Designing a minibinder for a rust fungus protein

Our target is a member of the single-strand binding protein family from Pucciniales, the rust fungi. The site is a surface of beta strands and neighboring loops, where hydrophobic side chains lie among charged ones.

Here is the target: MSAPLSRGLSHTVRSSIQRNPIQTISTRNYARLTLIGNLVQDARVIERGGDKEPMVALKVATADPLGREAREAGKEPTSSFHDVLSFNAGLNKYLAEFKKGSLVHVQADVRMQPQEQNDPSNYQPAVVRLTLREINKLRNPKTE

And here is our starting binder, 68 residues long: GEEEVREAVRFLVERVGPDIVYRDELDMRQFLYMVLAEMGDSPRVINRAIDAYRRILRRSGKLRFLAQ

Backbone model:
């Protein structure tokens, strides 16, 4: 009863009435992460030198969910910070204007980069690498 | 080598700068690692450059975290 990747993975445009069903024959693997959160700082343009396109760094904060007990006790949620890099020249012009506090909807490719284990007393966890693919600014900062 | 580490540190000082908001030590290390990896540096060079850059920020009074 396993209906893994073929049921929605190929994003067939026709899902109900008249469609070529997307069978289990071929779906390319990928990992995508979706975030909705606020920029904790203005977008940062980082020049790479030479003829390379600058990268733009976005740091997005999302609230970590609270359990009921913590919520009823009036605790503040912690935040997770997500660093997303963009290398797209078209998007980068738009992104460079994003300000602290902007509410954004981000879709990013995700890669888990293993680190070398050089210190037996100190485990080196994988680095999460997020590359921007799509973004929508849902709201500007409240201040003007 | 030593030269690659020096060049990575210079990049962090000159192109990234001290004004990135970091929640904590882990956030800073992860961000800097990601940036230097995109510059093509090896893991060993990256970790050494981050350690050196952290010392620079501490000595100049610019090492600050939101969580602390």
């Amino acid at each position: 009863m396993s209906a893994p990747l073929s049921r929605g993975l190929s994003h067939t445009v026709r899902s109900s009435i008249q469609r070529n069903p997307i069978q289990t024959i071929s779906t390319r693997n990928y990992a995508r992460l979706t975030l909705i959160g606020n920029l904790v700082q203005d977008a940062r343009v980082i020049e790479r030198g030479g003829d390379k396109e600058p990268m733009v760094a976005l740091k997005v904060a999302t609230a970590d969910p609270l359990g009921r007990e913590a919520r009823e006790a009036g605790k503040e949620p912690t935040s997770s910070f997500h660093d997303v890099l963009s290398f797209n020249a078209g998007l980068n012009k738009y992104l460079a204007e994003f300000k602290k506090g902007s509410l954004v909807h981000v879709q990013a490719d995700v890669r888990m980069q293993p680190q070398e284990q050089n210190d037996p007393s100190n485990y080196q966890p994988a680095v999460v690498r997020l590359t921007l693919r799509e973004i929508n600014k849902l709201r500007n900062p409240k201040t003007e | 080598g030593e030269e690659e580490v020096r060049e990575a540190v210079r990049f962090l000082v000159e192109r990234v700068g001290p004004d990135i908001v970091y929640r904590d030590e882990l956030d800073m290390r992860q961000f800097l690692y990601m940036v230097l990896a995109e510059m093509g540096d090896s893991p060993r060079v990256i970790n050494r450059a981050i350690d050196a850059y952290r010392r620079i920020l501490r000595r100049s009074g610019k090492l600050r975290f939101l969580a602390q």

The binder's first helix and the loop after it meet target Q41, R44, I46 and E47. Its second helix crosses the strands, reaching target M55, K59, F81, D83 and R129, among others. Nothing here has been assayed: all structures and effects on binding are computed predictions. Each design is made from, and compared with, the best so far, which we call the working design.

1. We begin with F31M, in the second helix, and the predicted grip on the target loosens sharply. The phenylalanine rests against target A57 and D83, while methionine keeps only D83. Binder I20 also loses target R44, although new contacts form with target S79 and L85. A flexible chain probably fills this space less well than a flat ring.

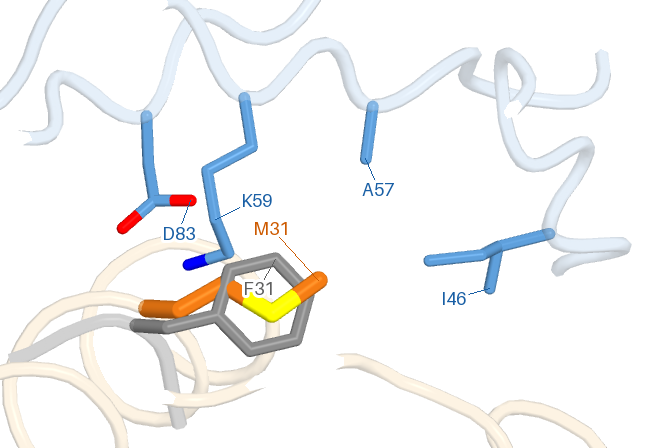
F31M, with the old side chain gray, the new one orange, and target I46, A57, K59 and D83 blue. These views use one predicted model apiece and draw its polar contacts as dashes; some don't hold up in repeat predictions, and the text doesn't count them.

2. In the presence of V35I, one turn further along, modelled binding appears unaffected. Valine touches target M55, and the larger isoleucine also reaches I46 and L85, but binder V21 loses its backbone hydrogen bond to target K59. There seems to be room for an extra methyl group without any clear benefit, so V35 stays.

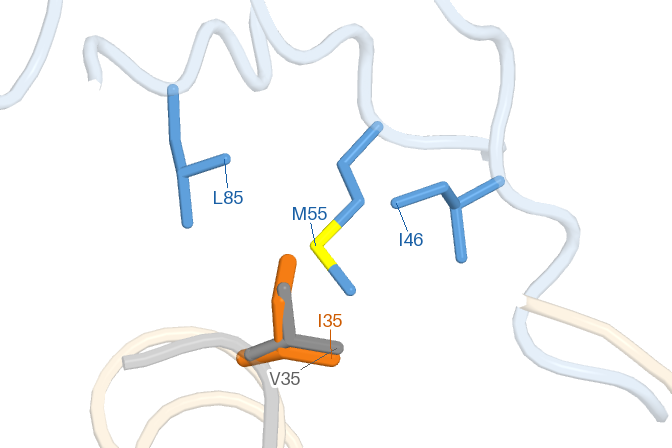
V35I beside target I46, M55 and L85.

3. In the D27N/F31Y variant, the predicted bond with the target is far weaker than in the working design. Before the change, these second-helix residues supply a salt bridge to target K59 and a ring against A57 and D83. Afterward, the binder cannot be placed reliably, so we have no new contacts to read and cannot single out either substitution.

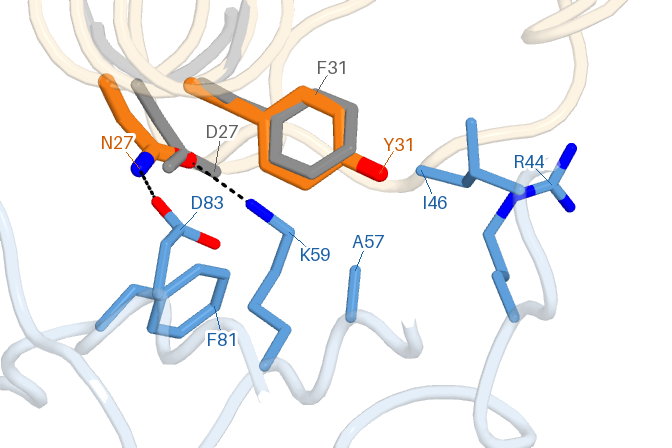
D27N/F31Y with target A57, K59, F81 and D83.

4. With V21I/L66Y, both in loops, the computed grip loosens greatly. Binder V21 ordinarily hydrogen-bonds through its backbone to target Q41 and K59, and L66 leans on target F81. Both replacements are bulkier, so crowding is possible, but the variant has no dependable bound structure in which to check that.

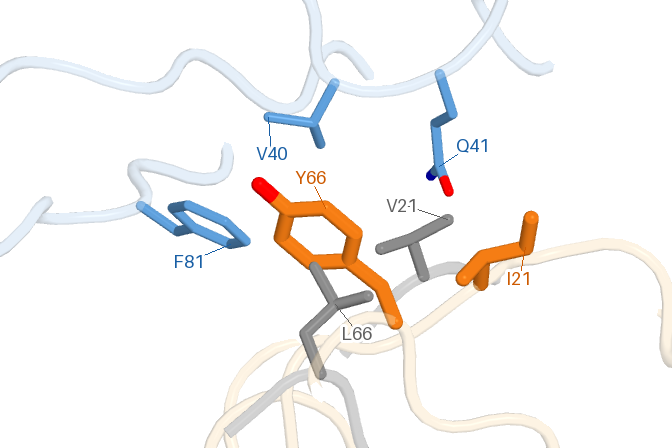
V21I/L66Y near target V40, Q41 and F81.

5. In the presence of V35A/E38L/P43L, predicted binding appears greatly diminished. Alanine shortens the side chain that meets target M55, and leucine at binder position 38 removes the charge that pairs with target R129. P43, in the binder's third helix, has no steady contact to lose. The binder's new position is uncertain, so these losses are only possible causes.

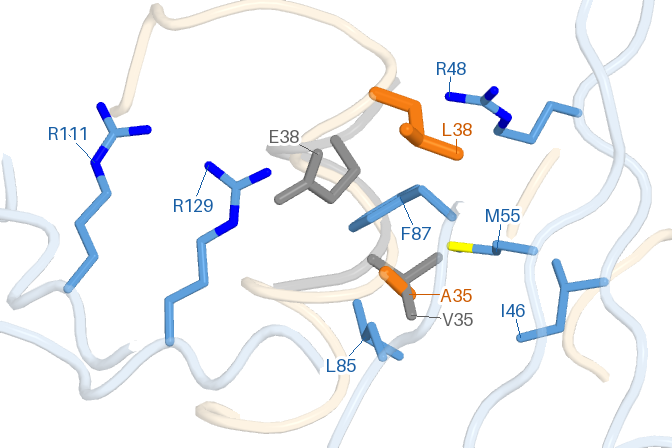
V35A and E38L with target M55, L85, F87 and R129.

6. In the V21E/N47L variant, the modelled bond is much weaker than in the working design. E21 keeps the loop's backbone hydrogen bond to target Q41 but loses the one to K59, and binder L66 leaves target F81. In the third helix, L47 gives up a faint contact with target Q115. A disturbed loop may be responsible, though the substitutions are not tested separately.

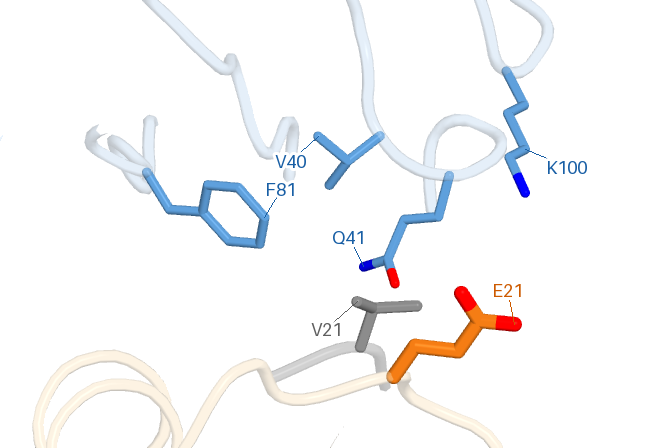
V21E among target V40, Q41, F81 and K100.

7. The predicted grip of the I20Y variant tightens. From the loop after the first helix, isoleucine touches only target R44, whereas tyrosine lies against Q41, R44 and K59. An aromatic ring offers a broad face to such long polar side chains, which plausibly outweighs the loss of binder V21's backbone bond to target K59. We carry I20Y forward.

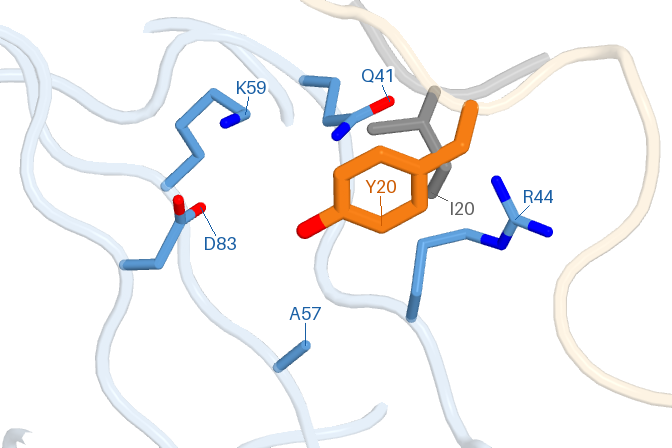
I20Y with target Q41, R44, A57 and K59.

8. With Q30N in the second helix, computed binding appears unaffected. Glutamine only grazes target V127 and V128, and the shorter asparagine grazes V127 alone. Little seems to be at stake in this setting, and the working design keeps Q30.

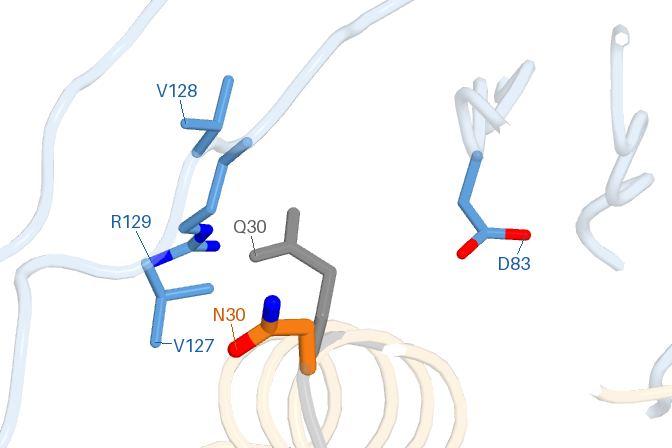
Q30N near target V127, V128 and R129.

9. In the M34Q/D41Y variant, the predicted bond is stronger than in the working design. Methionine, in the second helix, contacts target D83, L85 and R129. Glutamine keeps R129 and adds a hydrogen bond to the backbone of target L130, while binder M39 gains target M55. Loop position 41 makes no steady contact either way, so the new amide is the likelier explanation, but it is not isolated. Both substitutions go forward.

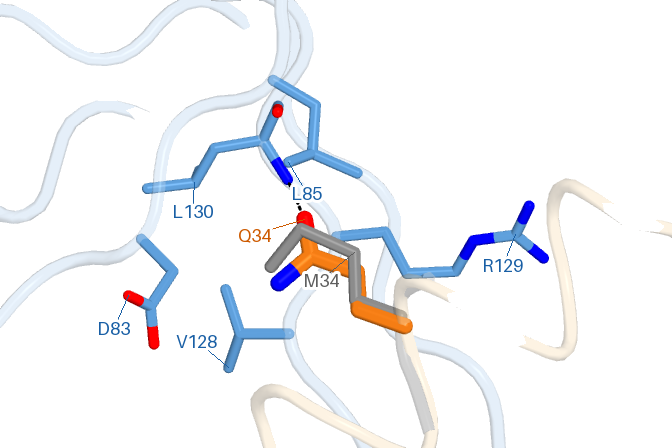
M34Q with target D83, L85, R129 and L130.

10. The modelled grip of the R23P/Y33F/R54K variant loosens. In the loop, P23 keeps target F81 and adds K59. In the second helix, F33 adds target Q113 to Q115 and V127, while third-helix position 54 remains without a steady partner. Despite these and other gains, binder L66 loses target F81. The contacts alone do not explain the decline.

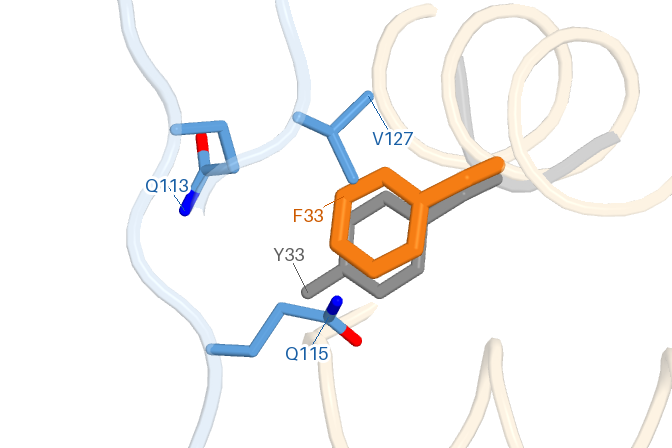
Y33F beside target Q113, Q115 and V127.

11. In the presence of R23N/F31L/Y33F, predicted binding appears sharply diminished. N23 still touches target F81, but L31 loses target A57, F33 trades target Q115 for Q113, and L66 again parts from target F81. The missing A57 contact echoes F31M and suggests that phenylalanine's shape matters, although the other substitutions may contribute.

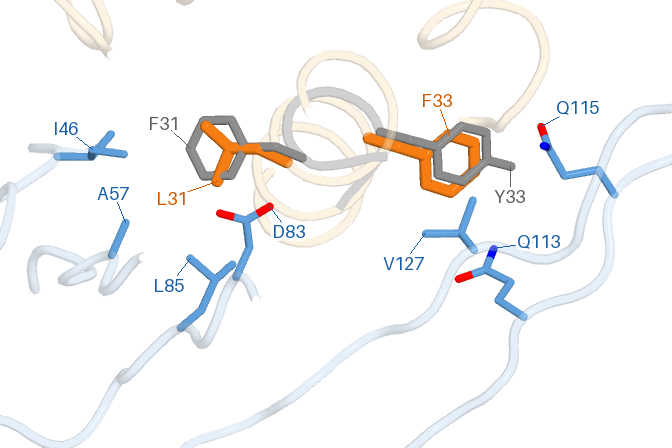
F31L and Y33F with target A57, D83, Q113, Q115 and V127.

12. With R23P alone, the computed bond is weaker than in the working design. Proline retains target F81 and adds K59, and binder V16 gains target I46, so lost contacts are not the explanation. Perhaps proline's rigid backbone suits this loop poorly, or arginine's long, charged side chain offers something that proline cannot.

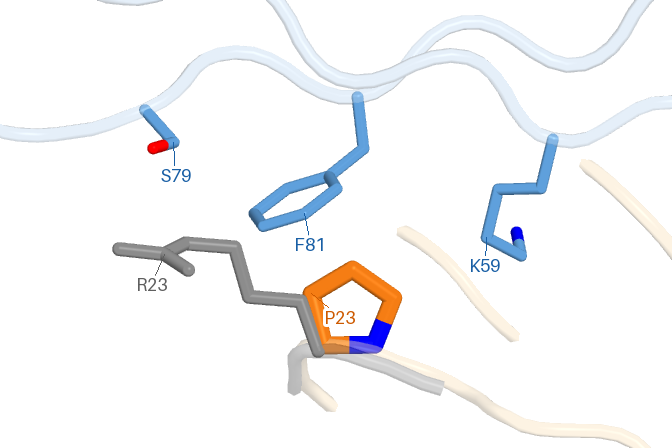
R23P near target K59, S79 and F81.

13. The grip of the Y20H/R29H/E38P variant is predicted to loosen. H20 hydrogen-bonds to target Q41 and R44 but loses the tyrosine's contacts with A57 and K59. H29, in the second helix, merely brushes target Q115 and V127. P38 cannot form the salt bridge to target R129 and may distort the helix, and binder D19 loses its bridge to target R44. Any of these losses could matter.

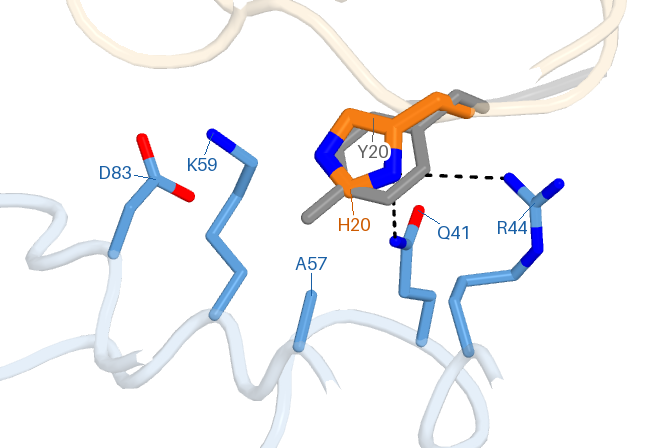
Y20H with target Q41, R44, A57 and K59.

14. In the presence of M39E, at the end of the second helix, modelled binding appears unaffected. Methionine touches target R48 and M55. Glutamate gives up M55 but forms salt bridges with target R48 and K52 and a hydrogen bond to the G49 backbone. The cost of taking water away from these charges may cancel the gain, and M39 stays.

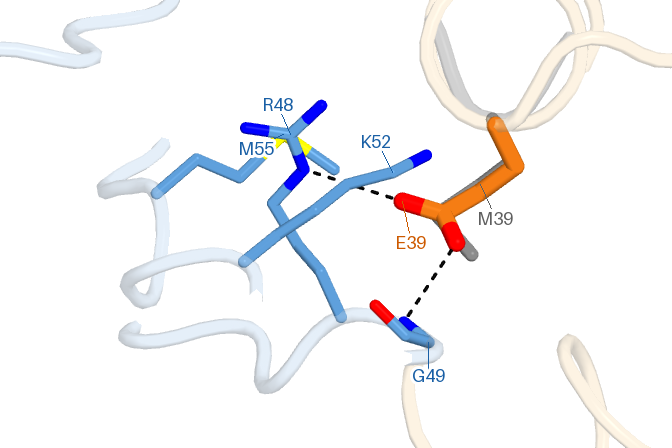
M39E among target R48, G49, K52 and M55.

15. In the combined R23P/M39E variant, the predicted bond is far weaker than in the working design. P23 touches target K59 and F81 as before, but E39 now meets target R48 and G49 without forming salt bridges, and binder Q34 loses its hydrogen bond to target L130. The drop exceeds that for proline alone, suggesting that these distant positions influence each other through the way the helix sits.

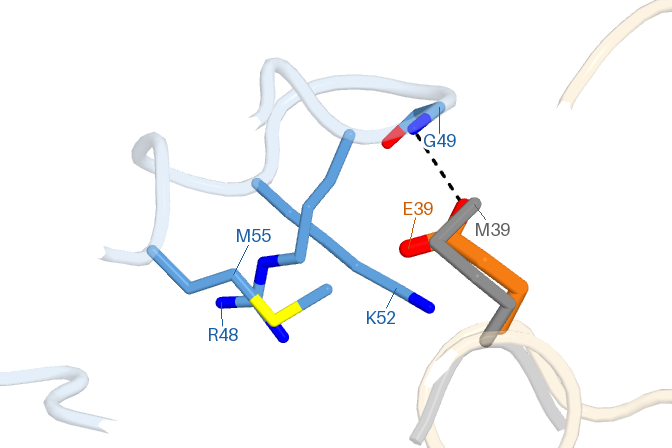
M39E in the paired design, with target R48, G49, K52 and M55.

16. With L26A/D27N/Q30N, all in the second helix, the computed grip tightens. A26 gives up a marginal contact with target P125. D27 pairs with target K59 but sits near the like-charged D83, whereas neutral N27 hydrogen-bonds to both, plausibly relieving repulsion. N30 loses a backbone hydrogen bond that Q30 now makes to target A126, keeps the one to V128, and settles against V127 and V128. We carry all three forward without crediting any one. Since N27 is accommodated here, suspicion in design 3 shifts toward F31Y.

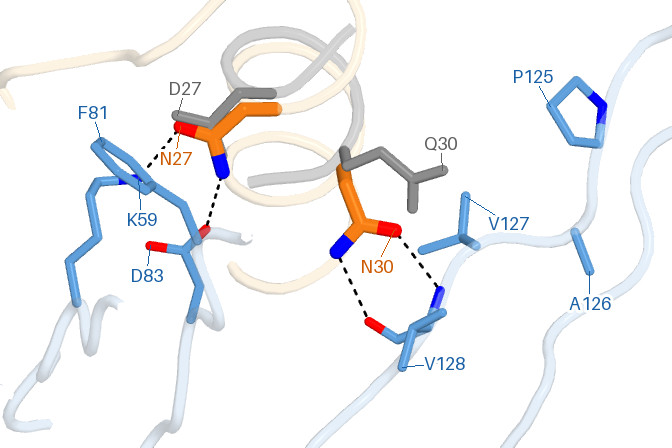
D27N and Q30N with target K59, F81, D83, V127 and V128.

17. In the presence of Q34E/E38R/L66F, predicted binding appears greatly diminished. Q34 by now hydrogen-bonds to the backbone of target D83, V128 and L130. Glutamate, which lacks the amide's donor group, exchanges those bonds for a salt bridge with target R129. R38 loses its position's bridge to R129 and comes near the positive target R111. F66 adds target V40 and K59, but the lost backbone bonds and the repulsion probably count for more.

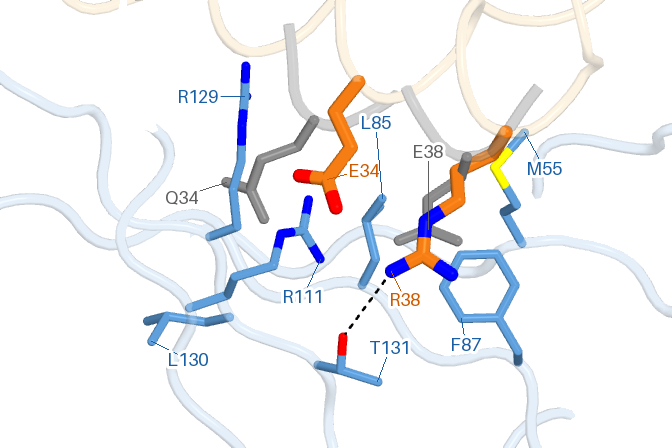
Q34E and E38R with target F87, R111, R129 and L130.

18. In the Y20T/N30I variant, the modelled bond is much weaker than in the working design. Threonine hydrogen-bonds to target R44 but no longer covers Q41 and K59. I30 only skims target V127 and V128, and its side chain cannot bond to their backbone. Binder D19 also loses target R44, and Q34 its hydrogen bond to target V128. Both regions seem to suffer, in shares we cannot separate.

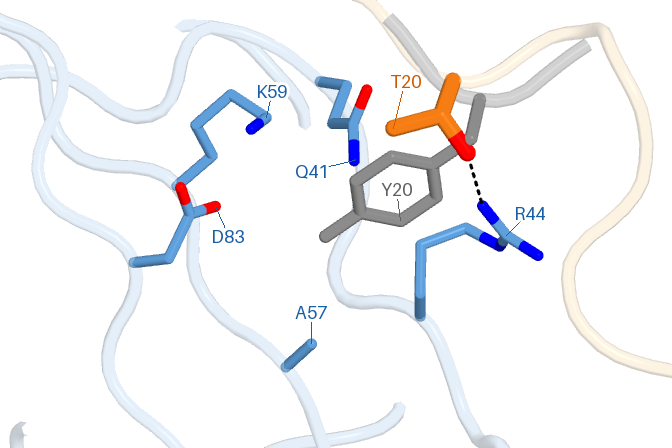
Y20T with target Q41, R44, A57 and K59.

The best overall is design 16, which carries I20Y/L26A/D27N/Q30N/M34Q/D41Y. It is predicted to bind far better than the starting binder, and its interface is modelled with confidence.

Its sequence is: GEEEVREAVRFLVERVGPDYVYRDEANMRNFLYQVLAEMGYSPRVINRAIDAYRRILRRSGKLRFLAQ

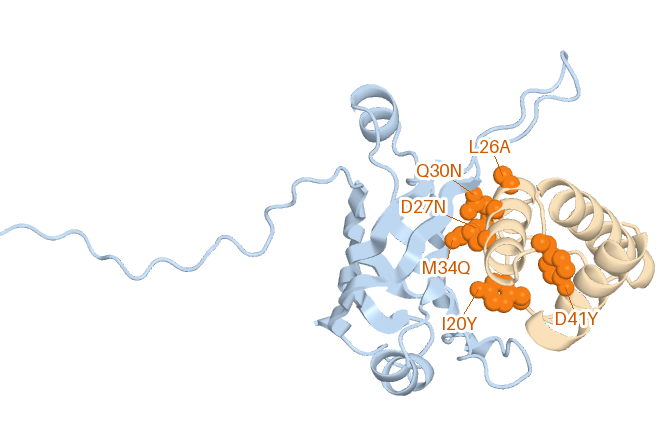
The final complex, with the target pale blue, the binder pale orange, and side chains that differ from the start as orange spheres.

So what does this target want from a binder? The predictions favor a broad aromatic ring at loop position 20, with tyrosine spanning target Q41, R44 and K59. On either side, binder D19 pairs with target R44, and the V21 backbone bonds to target Q41 and K59. Arginine at 23 and leucine at 66 cover target F81.

Along the second helix, they favor a hydrophobic center flanked by neutral amides. Phenylalanine at 31 reaches target A57, and either valine or isoleucine at 35 suits target M55 and L85. Asparagine at 27 links the oppositely charged target K59 and D83, while asparagine at 30 and glutamine at 34 bond to the target backbone around V128 and L130, though each amide was adopted together with other substitutions. Y33 lies against target Q113, Q115 and V127, and glutamate at 38 answers target R129.

The predictions argue most directly against methionine at 31 and proline at 23. Less directly, from combined substitutions, they discourage other replacements of F31, smaller side chains at 20, changes at 21 or 66, a negative charge at 34, and losing the acid at 38. Extra contacts alone, even the salt bridges from position 39, are not enough to improve predicted binding.